Designing a minibinder against an Actinomycetota nitroreductase

The target is a nitroreductase from Actinomycetota: MPLSGEYEPSKSKFFLRGEMIVVADQVELYEKSGGAEGAFTRGSPTVVMTSRGAKSGKLRKTPLARIEHDGEYAIVGTHRGATKNPDWCYNLLADPHVVLQDRATIRDMIAREVTGDEKALWWDRALQIIPSITEYKKKAGREIPVFVLTPEAPTAQ

The starting binder is: DKEEEREEMIKELLEDLEEFIEMIEDLIFDVKFYFKKFLKSGDLEALRKAIEKIKQIIIYIKRFVKFFKRQLKKIINPKKN

Modelled complex:
């Protein structure tokens, strides 16, 4: 089922293109430009995930570091070292359907939490893109969830 | 109250500075990681990543200095906007 519903914008800020930008504005720039603008978050290339909030039922749009391998994407729940998992972890467990925009490409994806050897593999891939996740993991002091987004099969015509 | 409004603007600017500094610290950590990888294994791609990250840091610092100066001017001369 395609994701639909009311959008709930984020009020967090990042430094982008010489300004402190609210995340919702970054997402708007990214979406309207097909990823030509707003394409970096804290110095890393960005993808935008749309997910459903577990409590509100409203859509959430989250800029994430682009961690891609063979058409699958990882998202890592380090939350910059916070002791609690980011909200999207709980949201994805409640509803794993997401929309992912990677530059001009927009795909329906299914999220699944990975464990064991698969988690270790994706952690290493994430580390090569954002080495700072090792410091975030130490600061968080918790098991860090890793989710993998896999393309949903196209609907039959 | 103008004095209270100015104090709030200063607090917001200092929060922006803190967020920027944290971003730069993380980017410097990444540079060290890539450079160490190059030193250990001769991985030229890691060296390229370190150099690209350094260039990125320089650009961000230059842009943030301009942003900081603009905000400081607003705090000093709020009616010129």
């Amino acid at each position: 089922m395609p994701l639909s519903g009311e959008y709930e914008p984020s009020k967090s800020k990042f430094f982008l293109r010489g300004e402190m930008i609210v995340v919702a504005d970054q997402v708007e720039l990214y979406e309207k430009s097909g990823g030509a603008e707003g394409a970096f978050t804290r110095g890393s290339p960005t993808v935008v995930m749309t997910s459903r909030g577990a409590k509100s039922g409203k859509l959430r749009k989250t800029p994430l570091a682009r961690i891609e391998h063979d058409g699958e994407y990882a998202i890592v729940g380090t939350h910059r070292g916070a002791t609690k998992n980011p909200d999207w972890c709980y949201n994805l467990l409640a509803d794993p359907h997401v929309v992912l925009q990677d530059r001009a490409t927009i795909r329906d994806m299914i999220a699944r939490e990975v464990t064991g050897d698969e988690k270790a593999l994706w952690w290493d891939r994430a580390l090569q893109i954002i080495p700072s996740i090792t410091e975030y993991k130490k600061k968080a002091g918790r098991e860090i969830p890793v989710f993998v987004l896999t393309p949903e099969a196209p609907t039959a015509q | 109250d103008k004095e209270e409004e100015r104090e709030e603007m200063i607090k917001e600017l200092l929060e922006d500075l803190e967020e920027f500094i944290e971003m730069i610290e993380d980017l410097i950590f990444d540079v060290k990681f890539y450079f160490k990888k190059f030193l250990k294994s001769g991985d030229l791609e890691a060296l390229r990543k370190a150099i690209e990250k350094i260039k990125q840091i320089i650009i961000y610092i230059k842009r943030f200095v301009k942003f900081f100066k603009r905000q400081l001017k607003k705090i000093i001369n709020p009616k010129k906007n």

All structures here are computed models, and all binding outcomes are predictions drawn from them, not measurements.

Q: What is the predicted binding outcome of Glu19Met/Asp30Asn/Tyr60Trp in the starting binder?

A: Greatly impaired binding. In the starting binder, Glu19 forms salt bridges with target Arg42 and Arg80, Asp30 hydrogen-bonds to target Ser132, and Tyr60 rests on target Gly43. Methionine cannot pair with arginine by charge, a plausible cost, but the variant has no reliable modelled arrangement to confirm this.

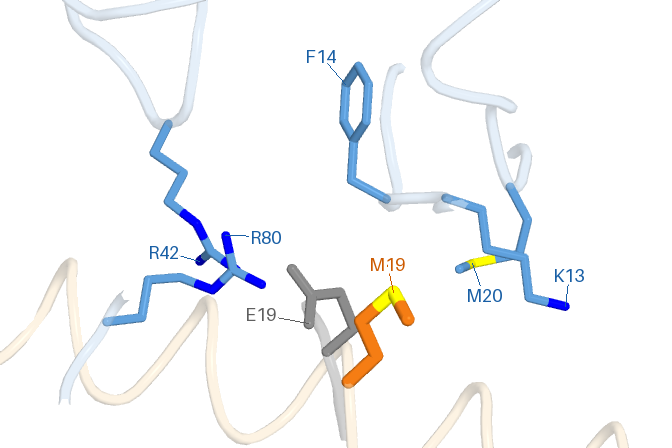
Glu19Met near target Met20, Arg42 and Arg80, with the old side chain gray, the new one orange and target residues blue. In every panel, a dashed line is a polar contact in that particular model; the text goes by what most predictions agree on, which may be fewer bonds.

Q: Is Glu19Ser/Tyr34Ala predicted to strengthen or weaken the complex?

A: It weakens the modelled complex greatly, leaving the binder's placement uncertain. Serine lacks the charge and reach of binder Glu19. Alanine removes the ring that lies against target Pro131 and the hydroxyl that bonds to the backbone of Gln128 and Ile129. Either loss could matter.

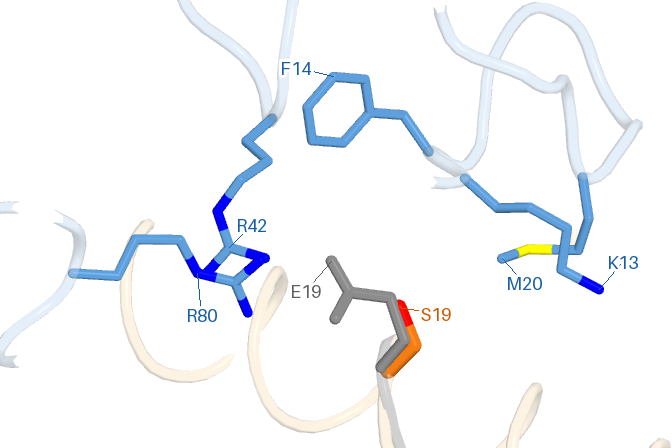
Glu19Ser, overlaid on the earlier design's pose, near target Met20, Arg42 and Arg80.

Q: Does Glu22Gln/Phe29Trp/Arg63Lys retain, exceed or fall short of the predicted binding of the current lead, still the starting binder?

A: It falls short. Glutamine gives up Glu22's salt bridge to target Arg80, tryptophan enlarges a ring fitted against target Pro131, Ser132 and Glu135, and lysine shortens a side chain touching target Phe15 and Gly18. Without a dependable structure, the cause remains open.

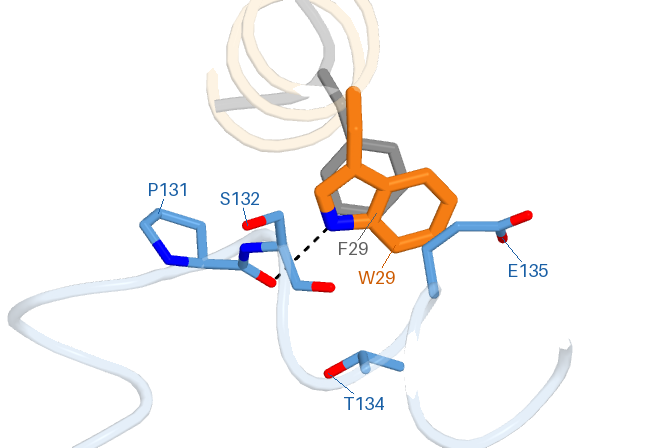
Phe29Trp beside target Pro131, Ser132 and Glu135.

Q: What effect is Tyr34Trp/Gln56Ser expected to have on binding?

A: Unfavourable: predicted binding suffers. Both original residues hydrogen-bond to target backbone, Tyr34 at Gln128 and Ile129, and Gln56 at Gly43. A bulkier ring and a shorter polar group may miss these partners, though their new contacts are unresolved.

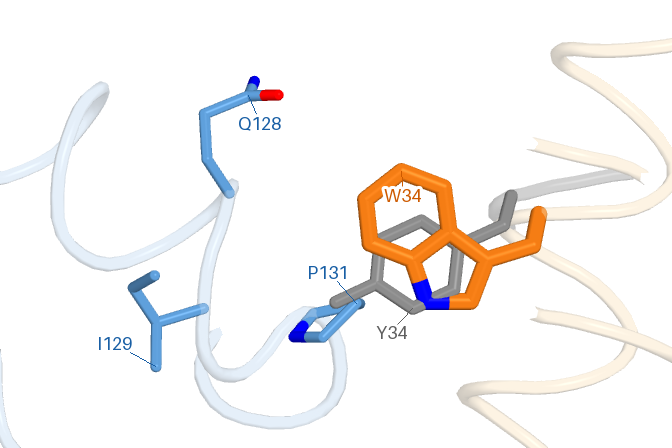
Tyr34Trp beside target Gln128, Ile129 and Pro131.

Q: What binding outcome is computed for Phe20Met/Glu22Trp/Arg63His?

A: Impaired binding, with no clear docking position. Binder Phe20 and Arg63 reach target Phe15 from different helices, while Glu22 pairs with target Arg80. The design changes packing and charge together, so no single substitution can be blamed.

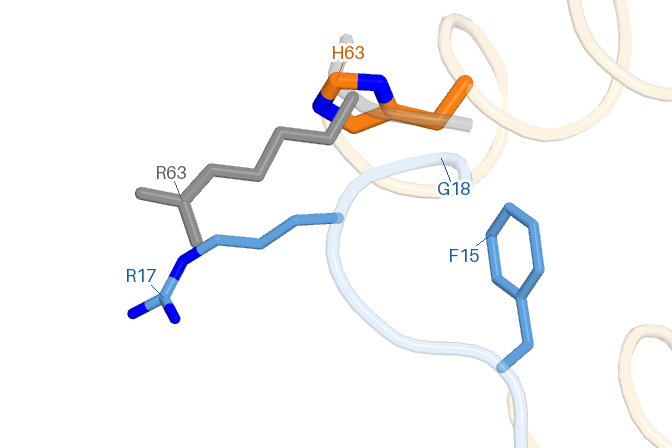
Arg63His near target Phe15, Arg17 and Gly18.

Q: Does Phe20Trp/Phe29Glu/Gln56Trp strengthen or weaken the modelled complex?

A: It weakens it greatly. Phe29Glu replaces a hydrophobic ring with an acid beside target Glu135, which may repel it. The tryptophans could also crowd target Phe15 and Gly43. These are inferences from the lead, since the variant cannot be placed reliably.

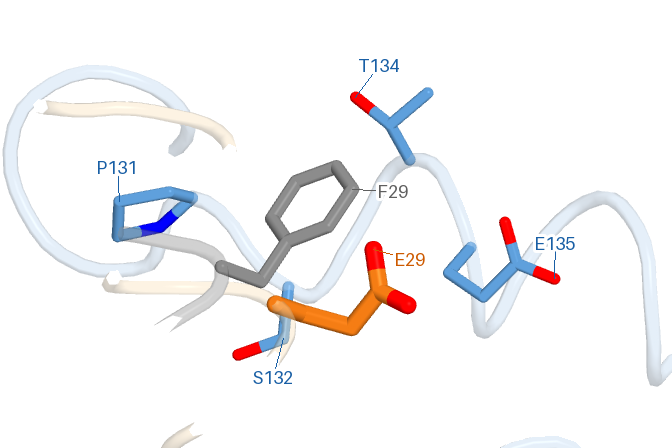
Phe29Glu beside target Pro131, Ser132 and Glu135.

Q: Is Glu19His/Lys37Gly/Tyr60His predicted to retain, exceed or fall short of the current lead's binding?

A: It falls far short, and its interface is uncertain. The binder again loses the acid facing target Arg42 and Arg80. Glycine also removes the side chain bonded to target Gln128 and may loosen the first helix, while His60 offers target Gly43 a smaller ring.

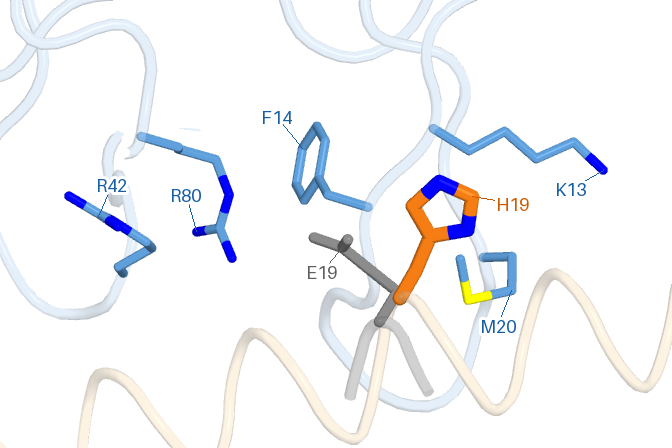
Glu19His near target Met20, Arg42 and Arg80.

Q: How does Phe67Glu/Arg70Ser affect predicted binding?

A: Very unfavourably. On the binder's second helix, Phe67 lies against target Phe15, Glu19 and Met20, and Arg70 bonds to the target's Gly18 backbone and pairs with its Glu19. No trustworthy structure emerges, but removing a ring and a positive partner while adding an acid probably suits this patch poorly.

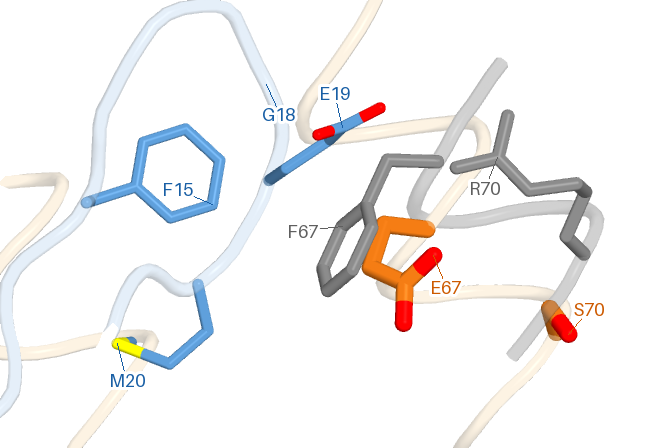
Phe67Glu/Arg70Ser near target Phe15, Gly18, Glu19 and Met20.

Q: What is the predicted binding outcome of Asp30Ser?

A: Improved binding, and this design becomes the current lead. Serine keeps the contact with target Pro131 but gives up aspartate's hydrogen bonds to Ser132. Elsewhere, binder Glu22 gains a backbone hydrogen bond with target Arg42 and binder Phe33 reaches target Gln128, while binder Asp26 and Tyr34 lose some contacts. A small neutral residue may be easier to bury here, though the contacts alone do not explain the gain.

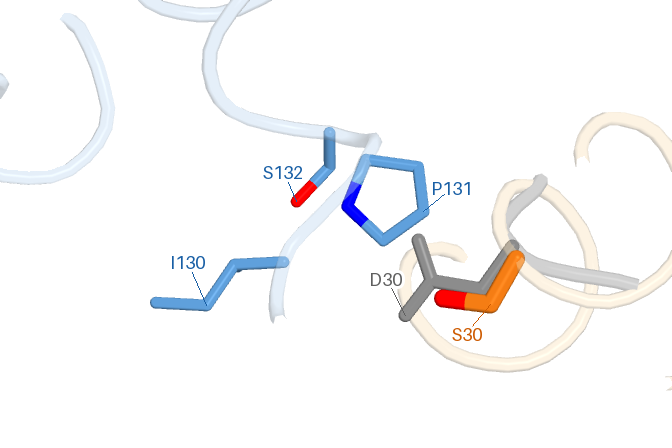
Asp30Ser beside target Ile130, Pro131 and Ser132.

Q: Is Asp16Val expected to strengthen or weaken the complex?

A: It weakens the modelled complex. Valine keeps the contact with target Met20 and adds Phe15, but forfeits the salt bridge to Lys13. Binder Glu19, Met23 and Tyr60 also lose packing. The added hydrophobic contact apparently does not repay these losses.

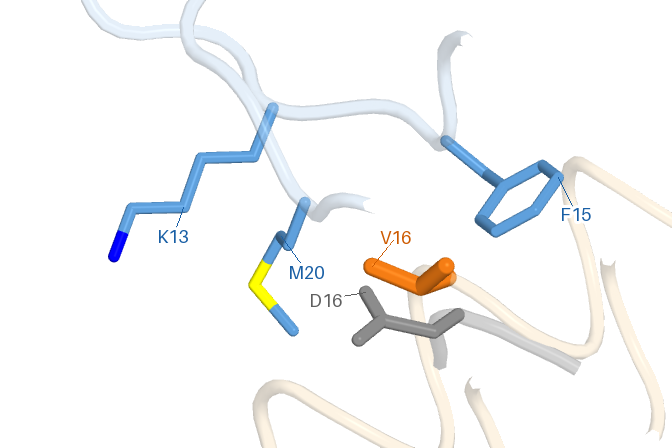
Asp16Val near target Lys13, Phe15 and Met20.

Q: Does Met23Gln/Phe33Leu/Phe64Leu retain, exceed or fall short of the current lead's computed binding?

A: It falls far short, with no settled position on the target. In the lead, Met23 touches target Phe15 and Arg42, Phe33 covers target Leu127, Gln128 and Pro131, and Phe64 meets target Phe15. Reducing hydrophobic surface across both patches may be too much, but the individual effects cannot be separated.

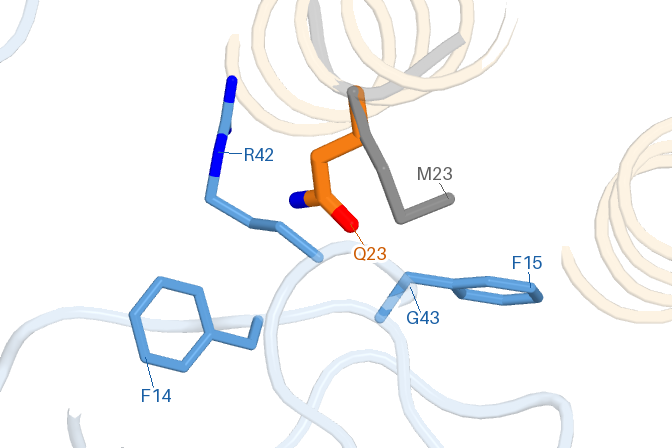
Met23Gln, overlaid on the earlier design's pose, near target Phe14, Phe15 and Arg42.

Q: What is the predicted effect of Glu22Phe/Phe29Val on binding?

A: Strongly unfavourable. Phe22 leans on target Arg80 in place of the salt bridge, and the bond to Arg42 disappears. The smaller Val29 still meets target Ser132 and Glu135 but misses Pro131. Binder Lys53 and Gln56 also lose their bonds to target Gly43, suggesting a disturbance that spreads to the second helix.

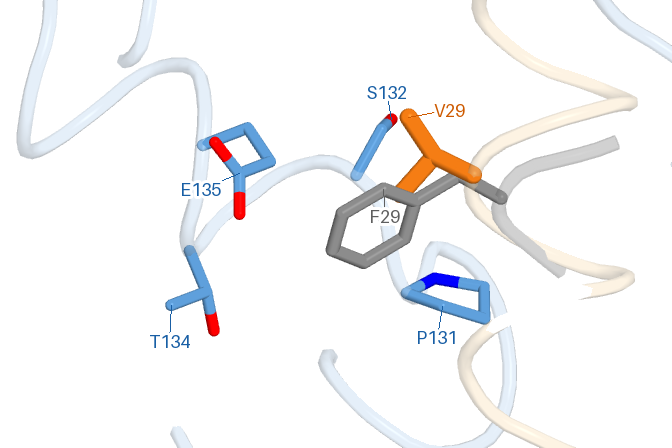
Phe29Val beside target Pro131, Ser132 and Glu135.

Q: What binding outcome is expected from Glu22Leu/Tyr60Phe?

A: Improved binding is predicted, so both substitutions join Ser30 in the current lead. Leu22 trades polar bonds for packing against target Arg80. Phe60, lacking tyrosine's hydroxyl, contacts target Phe15 instead of Gly43. Binder Glu19 and Met23 gain target Phe14, and binder Glu25 reaches target Lys139, although binder Phe20, Phe29 and Phe33 shed contacts. Better hydrophobic fit may explain the gain, which belongs to the pair. The design also shows that a salt bridge from position 22 is dispensable.

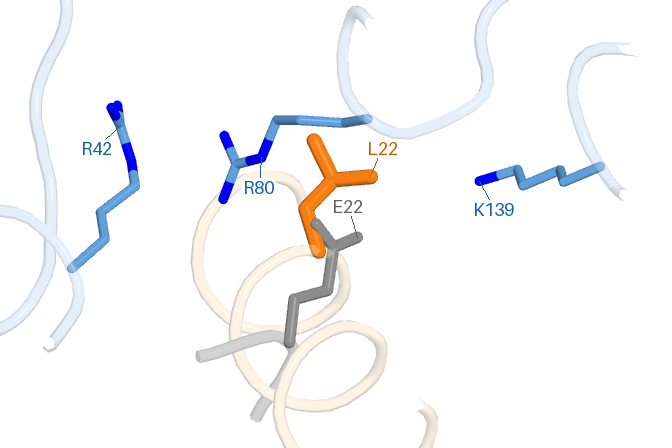
Glu22Leu near target Arg42, Arg80 and Lys139.

Q: Does Phe60Ile strengthen or weaken the predicted complex?

A: It does neither appreciably, and the lead keeps Phe60. Isoleucine touches target Phe15 as phenylalanine does, suggesting that this hydrophobic contact does not require a ring.

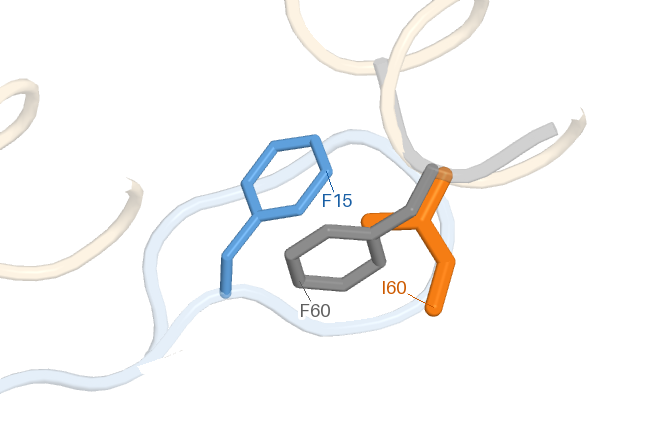
Phe60Ile beside target Phe15.

Q: Is Asp16Gln expected to retain, exceed or fall short of the current lead's binding?

A: It falls far short and yields no reliable bound structure. Aspartate pairs with target Lys13 and touches Met20, whereas glutamine is longer and uncharged. Since valine also does worse here, the negative charge probably matters, and polarity alone seems no replacement.

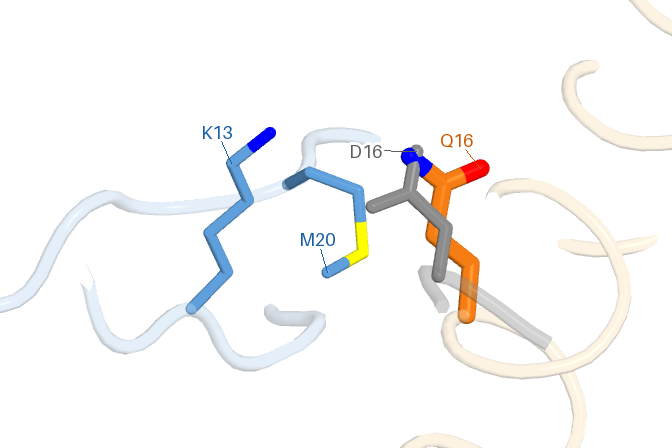
Asp16Gln near target Lys13 and Met20.

Q: How is Phe29Ile/Leu44Lys predicted to affect binding?

A: Unfavourably. Ile29 keeps target Ser132, Glu135 and Tyr136 but loses Lys139, and its binder neighbours Glu25, Ser30 and Lys32 lose packing too. Binder position 44 has no lasting target contact before or after, so the missing ring is the likelier cause, though it is not tested alone.

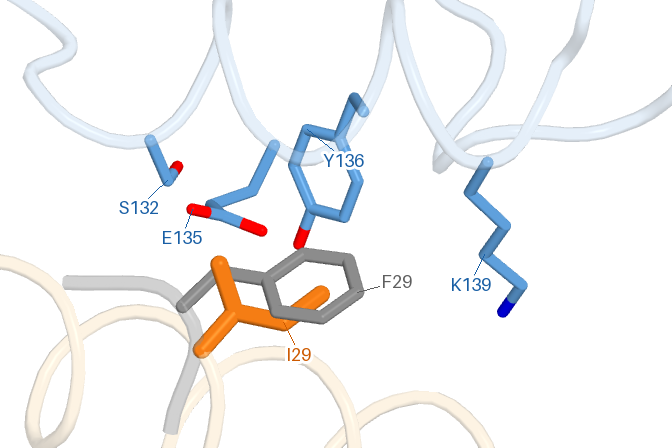
Phe29Ile beside target Ser132, Glu135, Tyr136 and Lys139.

Q: What is the computed binding outcome of Arg63Leu?

A: Essentially unchanged binding, so Arg63 stays. Leucine preserves the contact with target Phe15 and adds one with Arg17. This suggests that the binder's arginine contributes more through its hydrocarbon stem than its charge.

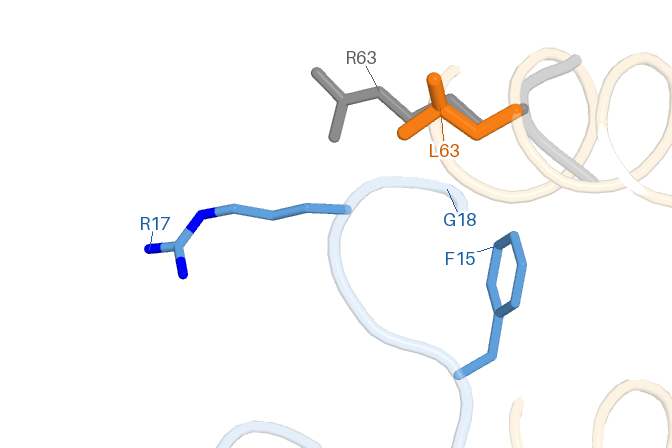
Arg63Leu near target Phe15, Arg17 and Gly18.

Q: Is Met23Gln/Leu27Tyr/Glu52Phe predicted to strengthen or weaken the complex?

A: It strengthens the modelled complex, and this design becomes the current lead. Met23 lies against target Phe14 and Phe15. Glutamine loses the former but keeps the latter and hydrogen-bonds to its backbone. Binder positions 27 and 52 make no persistent target contact in either design, so the new bond is a plausible explanation, though indirect effects remain possible. The earlier setback with Met23Gln may therefore reflect the accompanying leucines or the different lead.

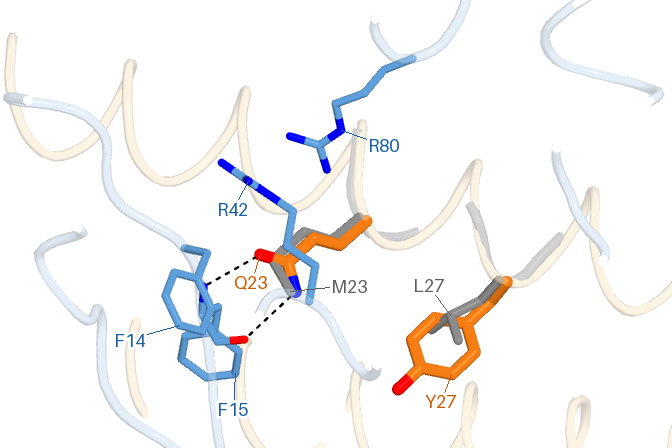
Met23Gln/Leu27Tyr with target Phe14, Phe15, Arg42 and Arg80.

Q: Does Lys32Arg retain, exceed or fall short of the current lead's predicted binding?

A: It roughly retains it, and Lys32 stays. Arginine keeps the salt bridge to target Glu135 without lysine's packing against that residue, so either positive side chain appears to serve.

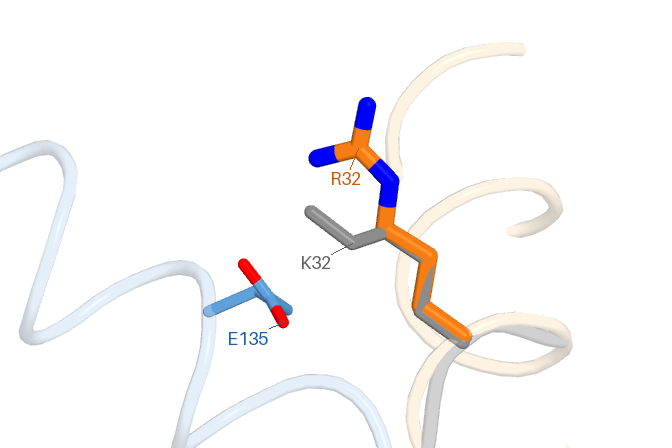
Lys32Arg beside target Glu135.

The best design overall carries Glu22Leu/Met23Gln/Leu27Tyr/Asp30Ser/Glu52Phe/Tyr60Phe. Its interface is modelled with confidence, and it is predicted to bind far better than the starting binder.

Its sequence is: DKEEEREEMIKELLEDLEEFILQIEDYIFSVKFYFKKFLKSGDLEALRKAIFKIKQIIIFIKRFVKFFKRQLKKIINPKKN

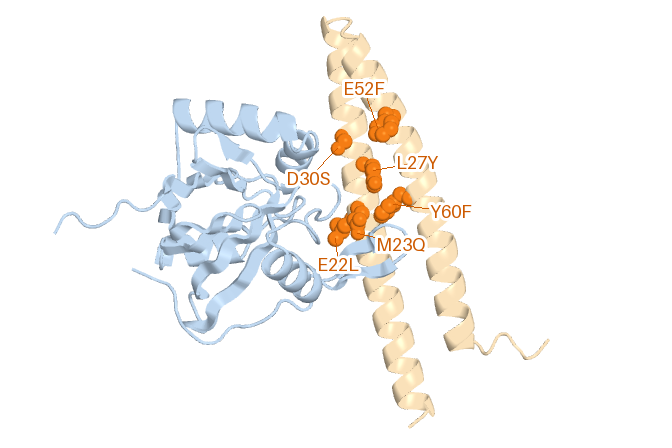
The whole final complex, with the target pale blue, the binder pale orange and side chains that differ from the start as orange spheres.

The predictions favour a binder that covers two target patches and flanks them with complementary charges. Around target Phe15 and Met20, they favour hydrophobic surface from binder positions 60, 63, 64 and 67, with isoleucine tolerated at 60 and leucine at 63. Binder Gln23 adds a hydrogen bond to the target backbone, and nearby Leu22 packs against target Arg80. Along the target stretch from Leu127 to Lys139, they favour the binder's aromatic Phe29, Phe33 and Tyr34 and a small, neutral Ser30, with Asp26 bonding to target Ser132 and Tyr136.

Among the charges, the clearest preference is for binder Asp16 opposite target Lys13. The best design also pairs binder Glu19 with target Arg80, binder Glu25 with target Lys139, binder Lys32 and Lys36 with target Glu135, and binder Arg70 with target Glu19.

The predictions argue against neutralising binder position 16. They also discourage removing the acid at 19, replacing the rings at 29, 33, 34, 64 or 67, and losing Arg70, although those cautions rest on designs with several substitutions at once.